The binder covers a patch of VapC, a bacterial ribonuclease, formed by helices and the loops beside them. Aliphatic and aromatic side chains share this surface with arginines and acidic residues.

Target sequence: MRLLDVNVLVALAWPNHIHHRRADAWFRSIRQTGWATCPVTESGFVRISSNAKALDDALMPQEARVLLRRVRDMPGHVFWSDDVSPAAPRESASAESAFAKVVGYRQFTDAHLLTLAMDRGGRLATFDEGVAQLTPPGASDAVEVIP

Starting minibinder, 87 residues: SRAEARKRLAEVLAKAADKKTVERLERILREKFDPAELFRELQELYRKEGKERTIEIIRLLMEIYPDNPEVVAVLFSAFIEIEYIGD

Folding the sequences together gives this model.
Amino acid sequence: MRLLDVNVLVALAWPNHIHHRRADAWFRSIRQTGWATCPVTESGFVRISSNAKALDDALMPQEARVLLRRVRDMPGHVFWSDDVSPAAPRESASAESAFAKVVGYRQFTDAHLLTLAMDRGGRLATFDEGVAQLTPPGASDAVEVIP
Amino acid sequence: SRAEARKRLAEVLAKAADKKTVERLERILREKFDPAELFRELQELYRKEGKERTIEIIRLLMEIYPDNPEVVAVLFSAFIEIEYIGD
């Protein structure tokens, strides 16, 4: 089961996205195993989808909400509730959590999503190879970088 | 460019086997746009012409009408339906 980060969701939903064909090919190979969204990724999706600085064909906010509903209708979708906190103590059998690997303020969302995916026994799917730097020892397969 | 997309769209539509669906689509886009009617015609085009051609038409329409939010919203809904749900 994979948690899809925001950029993967956008790439799937925007047919003219530069990474659309990569996302589509990969998604078809994995969707039978189930895939997830969570409050952070769904909020990020509607924010990016309605941001004219991010997308030439950005939607009005209410239209972005409708598009999210259609994305949630795609086969294999599961919604994950989210109880992850960056203040939570380490409880992993490994010596460190993904939050312990954060060195810059821009990595906190990635660490959050990675922690949620690991807590659910799944993987975080992303285009960003740099997210793998957040994996705790013994969890090298917790980040799936889309080829 | 928009001009290249319009030329490409004209080429794709000229090859369509179901001319009645093409004529209805062209009318919808030319007249006062009705989102529900456009969605239905894209679904009909999918049924008659197949996924690949219909997705190409959707992509081209997104390039031609990027500044019309209602058209763009219908095109995204049709794209998700055809590409992922109808499989």

All structures and changes in binding described here were predicted by computation, and none was measured. Each mutant was built from the best design up to that point, the parent, and compared with it. The starting design could not be placed on the target with confidence.

## A73P

Computed binding went up with A73P, and the mutant became the parent. The binder now had a defined position, with P73 in its helix 5 resting against target E63. Proline restricts the backbone and can suit the first turn of a helix, so it may have steadied this segment, although the alanine had no reliable contacts for comparison.

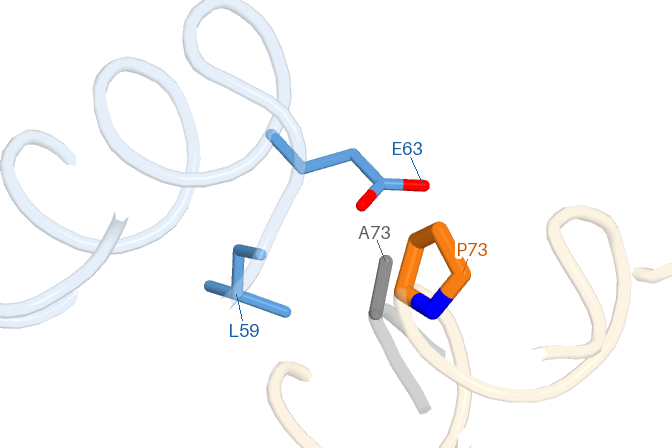
A73P with target L59 and E63; in close-ups the old side chain is gray, the new one orange and target residues blue. In every panel, a dashed line is a polar contact in that particular model; the discussion ignores those that don't recur across predictions.

## V72K

The V72K mutant ranked higher and was carried forward. In helix 5, the valine had only grazed target L59. The lysine lay against that leucine and hydrogen-bonded to the backbone of target A58, so its long carbon chain and terminal amine probably both helped. Elsewhere, binder I85 gained contact with target M74, while binder R59 lost its backbone hydrogen bond to target N16 and moved away from the like charge of target R21.

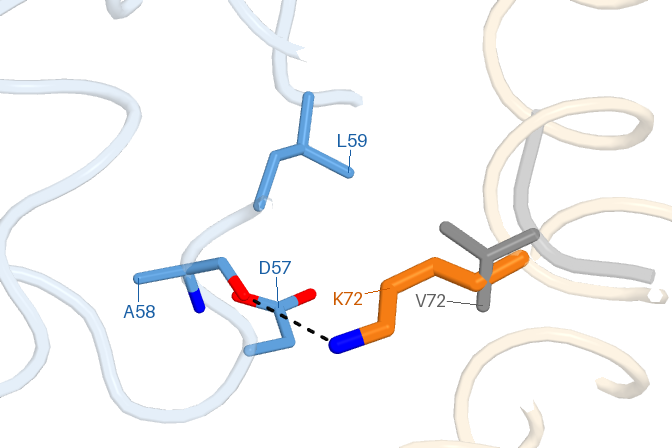
V72K with target D57, A58 and L59.

## E63K/E70S/I85M

Together, E63K/E70S/I85M were computed to be favorable, and all were kept. Binder position 63, in helix 4, brushed target N16 before and after, and loop position 70 had no lasting target contact either way. In helix 5, M85 lay against target D73 and M74 as the isoleucine had. The backbone hydrogen bond from binder R59 to target N16 returned, but the mutated residues' own contacts did not explain the gain.

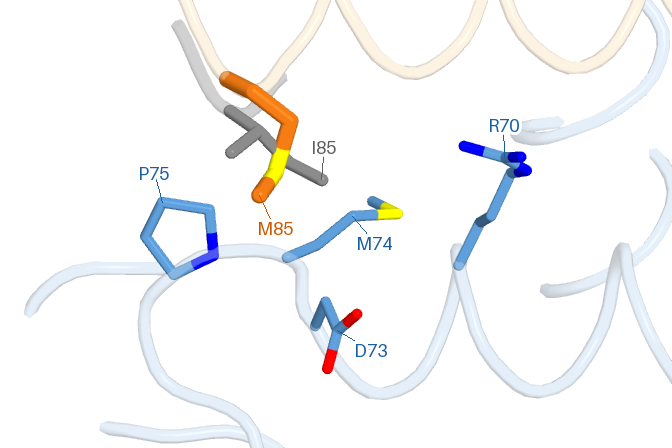
I85M with target R70, D73, M74 and P75.

## S77V/E83L/M85I

S77V/E83L/M85I, all in helix 5, ranked lower and was dropped. V77 still touched target R70 but lacked the serine's hydrogen bond to it. L83 kept a backbone hydrogen bond to target R28, losing both the salt bridge to that arginine and the like-charge approach to target D24. I85 contacted the same residues as the methionine.

Neighbors shifted too. Binder Y84 traded its hydrogen bond to the target L12 backbone for one to target D24, binder I80 left target L67, and binder R59 lost its backbone bond to target N16. This altered seating may have mattered more than any single side chain.

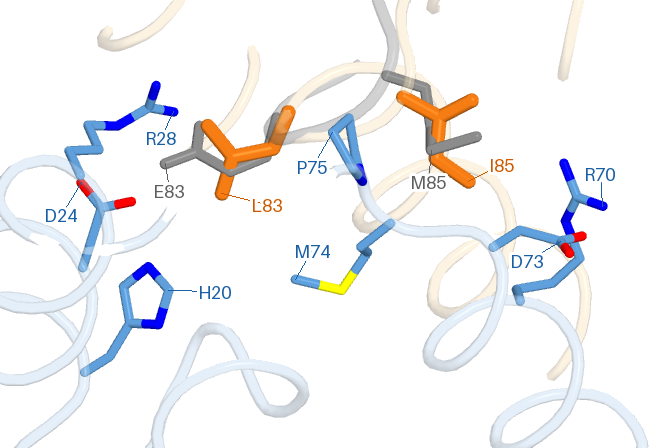
M85I and E83L with target H20, D24, R28, R70, D73, M74 and P75.

## E83R

E83R was predicted to stabilize the complex and joined the parent. Binder position 83 sat near opposite charges, target D24 and R28. The glutamate had formed a salt bridge and a backbone hydrogen bond with R28 while lying close to D24. The arginine instead paired with D24 and had R28 as its like-charged neighbor. D24 was apparently the more useful partner, though binder K51 also moved away from target R28, which may have eased repulsion.

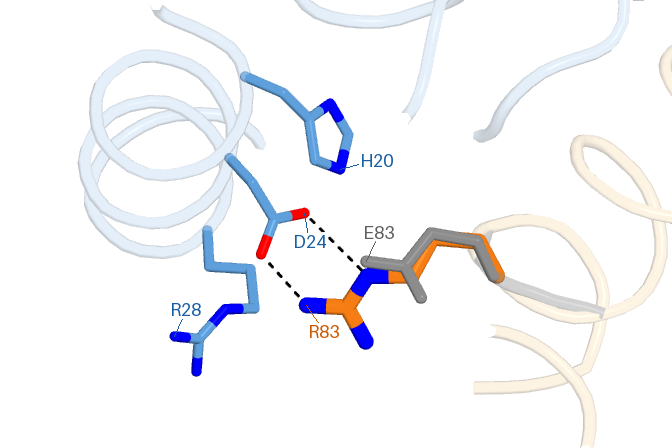
E83R with target H20, D24 and R28.

## R59K/F79M/R83E

Computed binding fell sharply with R59K/F79M/R83E, and the parent was retained. The mutant had no dependable placement. In the parent, binder R59 in helix 4 had lain along target P15 and N16 and hydrogen-bonded to both, F79 in helix 5 had nestled against target A13, P15 and H20, and R83 had paired with target D24. An earlier parent had docked with E83, so that reversal alone seemed unlikely to explain the loss. The shorter lysine or the missing aromatic ring could have contributed.

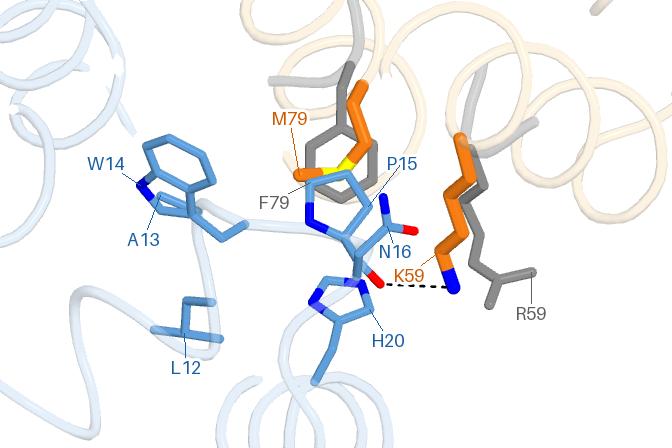
F79M and R59K with target L12, A13, W14, P15, N16 and H20.

## Y84M

By the model, Y84M was far less likely to bind, and it was discarded. The tyrosine in helix 5 had fitted against target L12, F27 and M74 and hydrogen-bonded to the L12 backbone. With methionine, the binder's position became uncertain. Methionine is hydrophobic but has neither a rigid ring nor a hydroxyl, and the site may have needed either or both.

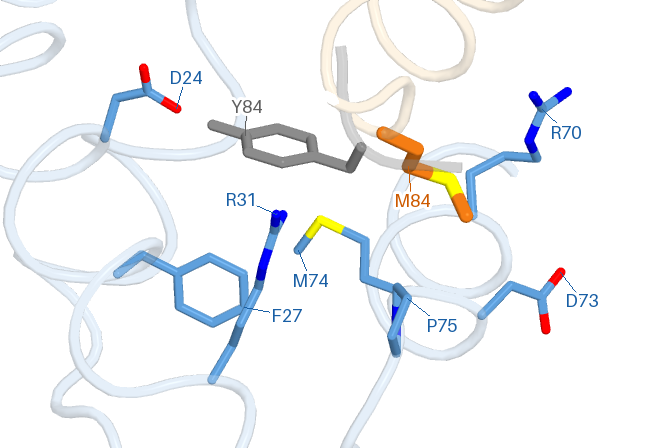
Y84M with target D24, F27, R31, R70, D73, M74 and P75.

## R59H/I80M

The R59H/I80M mutant ranked far below the parent and was not kept. No reliable complex emerged. Binder I80, in helix 5, had sat among target A13, L67, R70 and M74, a largely nonpolar spot that a compact, branched side chain may fill better than a long, flexible one. Histidine at binder position 59 also differed in reach and shape from the arginine along target P15 and N16. The two effects could not be separated.

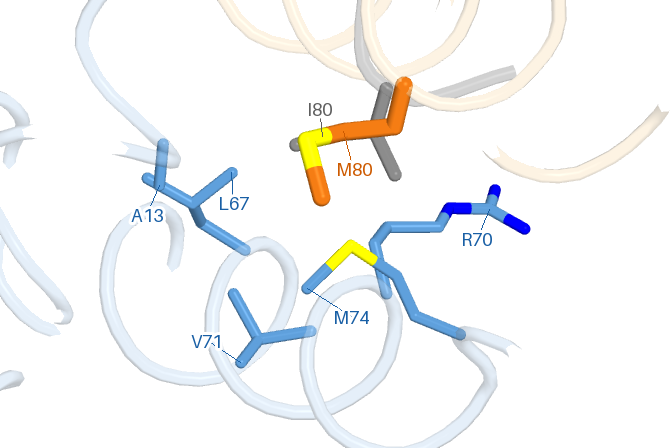
I80M with target A13, L67, R70, V71 and M74.

## F79L/R83I/Y84P

F79L/R83I/Y84P was predicted to destabilize the complex severely and was set aside. The model could not settle on a binding position. The mutations removed the ring against target A13, P15 and H20, the charge paired with target D24, and the tyrosine bonded to target L12. A proline this late in helix 5 could also have disrupted its backbone hydrogen bonds. Since replacing Y84 alone had already been very costly, little could be learned about the other two mutations.

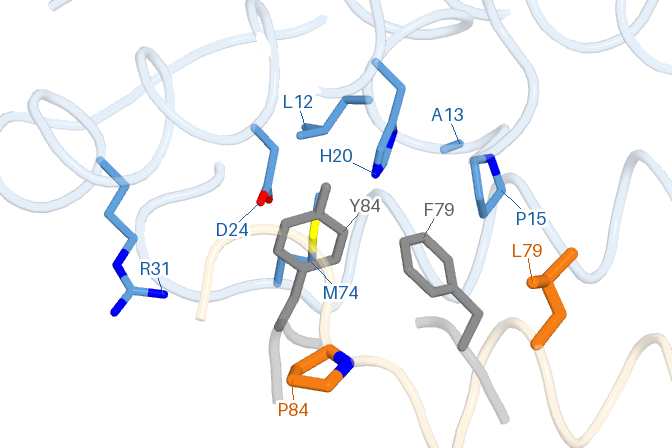
Y84P and F79L with target L12, A13, P15, H20, D24, R31 and M74.

## K63Y/S77Q/I80Q

With K63Y/S77Q/I80Q, computed binding dropped steeply and the parent stayed. Docking was again uncertain. In the parent, binder K63 had leaned on target N16, and S77 had hydrogen-bonded to target R70. Both were replaced by larger residues, while Q80 put a polar amide where isoleucine had met target A13, L67, R70 and M74. Burying an amide without partners is costly and was a plausible cause, though it was not tested alone.

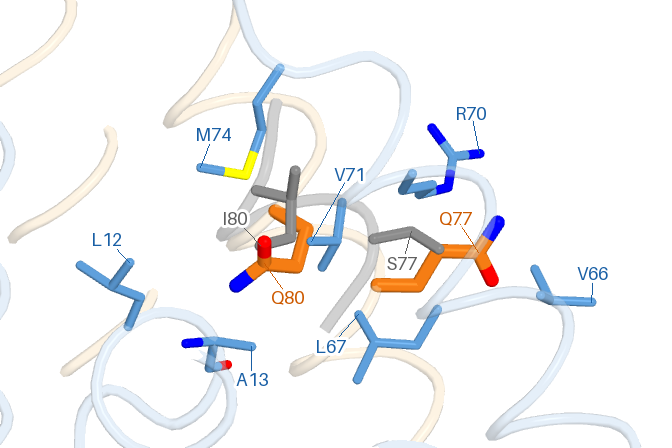
I80Q and S77Q, laid onto the parent's pose, with target L12, A13, V66, L67, R70, V71 and M74.

## F76W

F76W was computed to be strongly unfavorable and was rejected. This mutant still docked, which showed what had changed. The phenylalanine in helix 5 had touched target W14, L59 and L67, whereas the tryptophan kept only L67. Binder R83 gained some contact with target D24, evidently too little to compensate. The larger indole probably could not fit where the phenyl ring had sat.

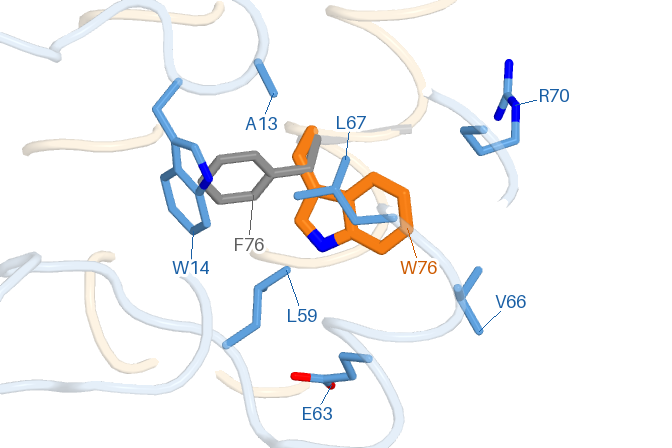
F76W with target A13, W14, L59, E63, V66, L67 and R70.

## R59M/F76Y/I80Y

R59M/F76Y/I80Y ranked much lower and went no further. It lacked a trustworthy binding position. Methionine could not make the side-chain hydrogen bonds of binder R59 at target P15 and N16. Y76 added a hydroxyl to the ring that had lain among target W14, L59 and L67, and Y80 was much bulkier than the isoleucine. Crowding along helix 5 was a reasonable guess, but no single mutation could be blamed.

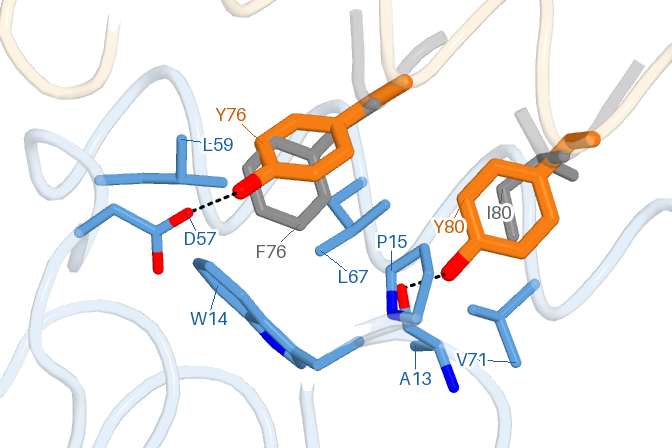
I80Y and F76Y with target A13, W14, P15, D57, L59, L67 and V71.

## K72R/F76Y/F79Y

The model judged K72R/F76Y/F79Y far less likely to bind, so the parent stood. Although each mutation was conservative, the binder could no longer be placed reliably. Binder K72 had lain against target D57 and L59 and bonded to the A58 backbone, an arrangement that arginine's broader tip might not reproduce. The tyrosines brought hydroxyls to the mostly nonpolar sites of binder F76 and F79. F76Y had now appeared in two very unfavorable mutants, though never by itself.

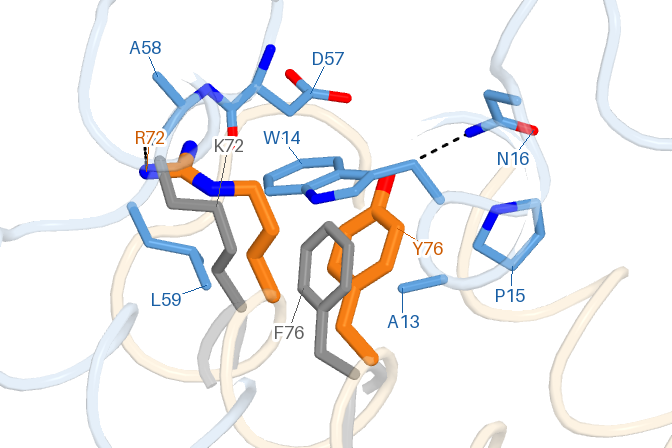
F76Y and K72R with target A13, W14, P15, N16, D57, A58 and L59.

## R59A

R59A left computed binding essentially unchanged and was not adopted. The alanine still touched target P15 and kept the backbone hydrogen bond to target N16. The arginine's other bonds to those residues and its packing against N16 disappeared, as did its proximity to target R21. Binder R83 gained a hydrogen bond to target H20 and contact with D24, while binder S77 stopped packing against target R70. The long side chain thus seemed dispensable, and lost arginine bonds alone were unlikely to explain the earlier mutants at this position.

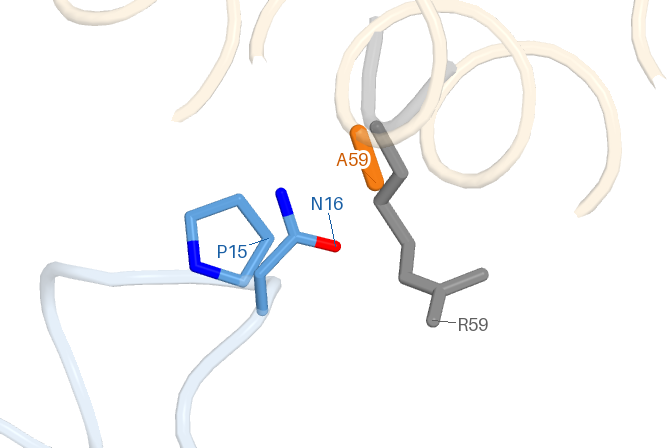
R59A with target P15 and N16.

## R59F

R59F sent computed binding far down and was abandoned. Unlike alanine, phenylalanine left the binder without a credible placement. A rigid, bulky ring may have kept helix 4 from approaching target P15 and N16 closely enough for the backbone hydrogen bond. What the side chain obstructed seemed to matter more here than what it contributed.

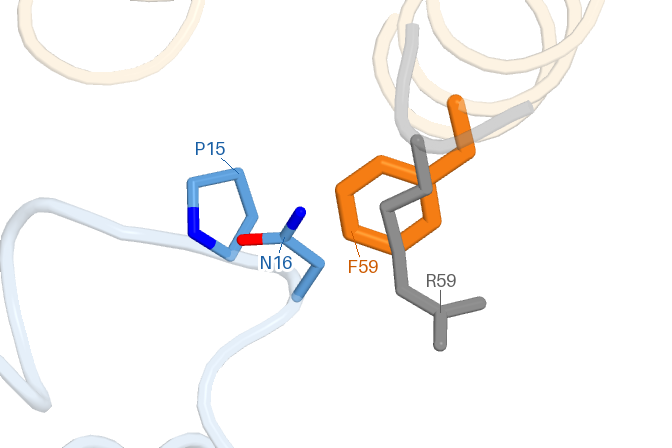
R59F with target P15 and N16.

## Y84F

The Y84F mutant ranked far lower and was not taken forward. Removing just the hydroxyl made the binding position uncertain, although the ring that had met target L12, F27 and M74 remained. With Y84M, this suggested that hydrophobic contact was insufficient and that the hydrogen bond to the target L12 backbone helped hold the binder in register.

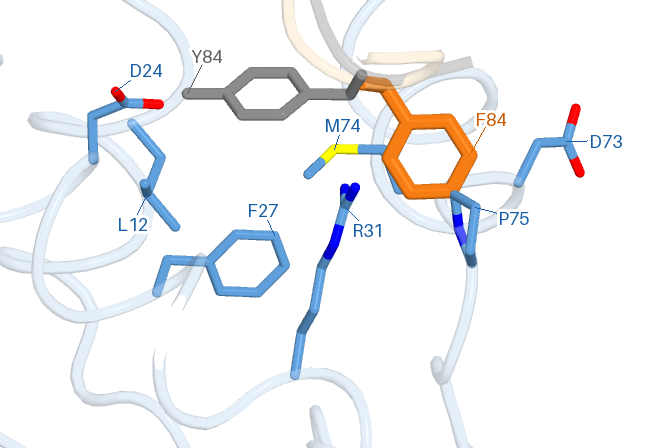
Y84F, laid onto the parent's pose, with target L12, D24, F27, R31, D73, M74 and P75.

## I80Y

On its own, I80Y was computed to be highly unfavorable, and the isoleucine stayed. No convincing complex was found. The space among target A13, L67, R70 and M74 was probably too tight for tyrosine. This mutation could by itself have accounted for the R59M/F76Y/I80Y result, which weakened that evidence against F76Y.

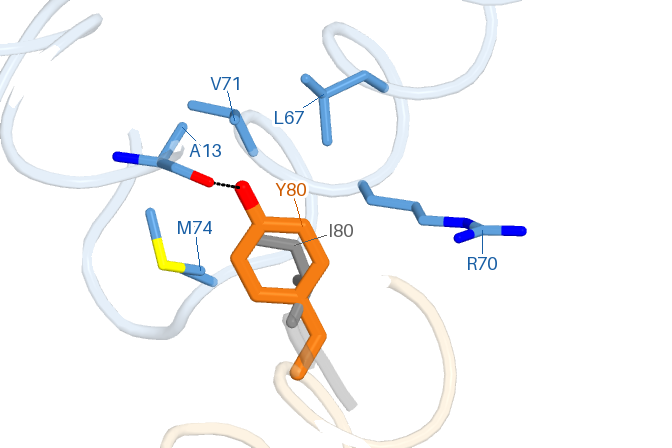
I80Y with target A13, L67, R70, V71 and M74.

## P69S/S77L

P69S/S77L was predicted to stabilize the complex and became the parent. Binder loop position 69 only skimmed target E63 with either residue. In helix 5, L77 gave up the serine's hydrogen bond to target R70 but lay against target V66, L67 and R70. Binder R59 lost its side-chain hydrogen bond to target N16. The wider hydrophobic contact, which valine had not achieved earlier, was the likeliest source of the gain, although P69S was not separated from it.

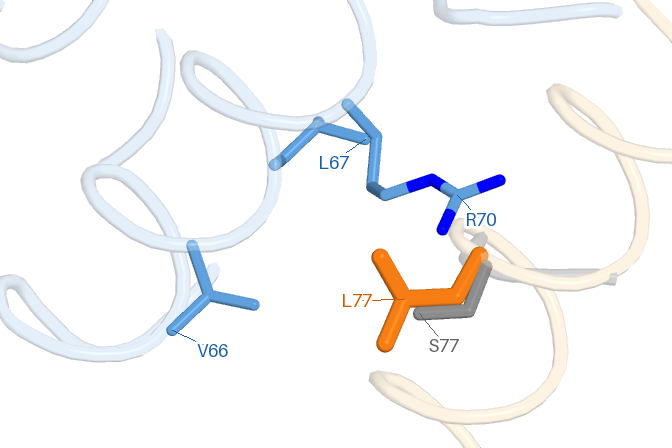
S77L with target V66, L67 and R70.

## The resulting design and what the target favors

The best design overall carried E63K/P69S/E70S/V72K/A73P/S77L/E83R/I85M. It ranked far above the start and had a confidently predicted interface.

Final sequence: SRAEARKRLAEVLAKAADKKTVERLERILREKFDPAELFRELQELYRKEGKERTIEIIRLLMKIYPDNSSVKPVLFLAFIEIRYMGD

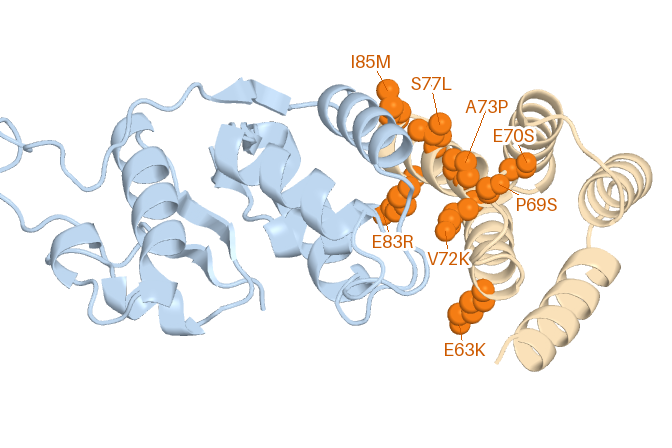
The final complex, with the target pale blue, the binder pale orange and side chains that differ from the start as orange spheres.

The predictions favor an interface carried by binder helix 5 and its closely fitted hydrophobic face. They favor phenylalanine at 76 against target W14, L59 and L67, a compact isoleucine at 80 against target A13, L67 and M74, and tyrosine at 84, with its hydroxyl reaching the target L12 backbone. Leucine at 77 and phenylalanine at 79 extend this face toward target V66 and P15, though neither position was changed alone.

Around that core, the predictions favor lysine at binder position 72 for the target A58 backbone, proline at 73 and arginine at 83 for target D24. Binder E81 pairs with target R70 but was never varied. In helix 4, binder M62 and K63 touch target P15 and N16, and position 59 accepts arginine or alanine, both of which keep the backbone bond to target N16.

The changes to avoid, by these predictions, are a larger ring at binder position 76, a bulky aromatic at 59 or 80, and any loss of the hydroxyl at 84.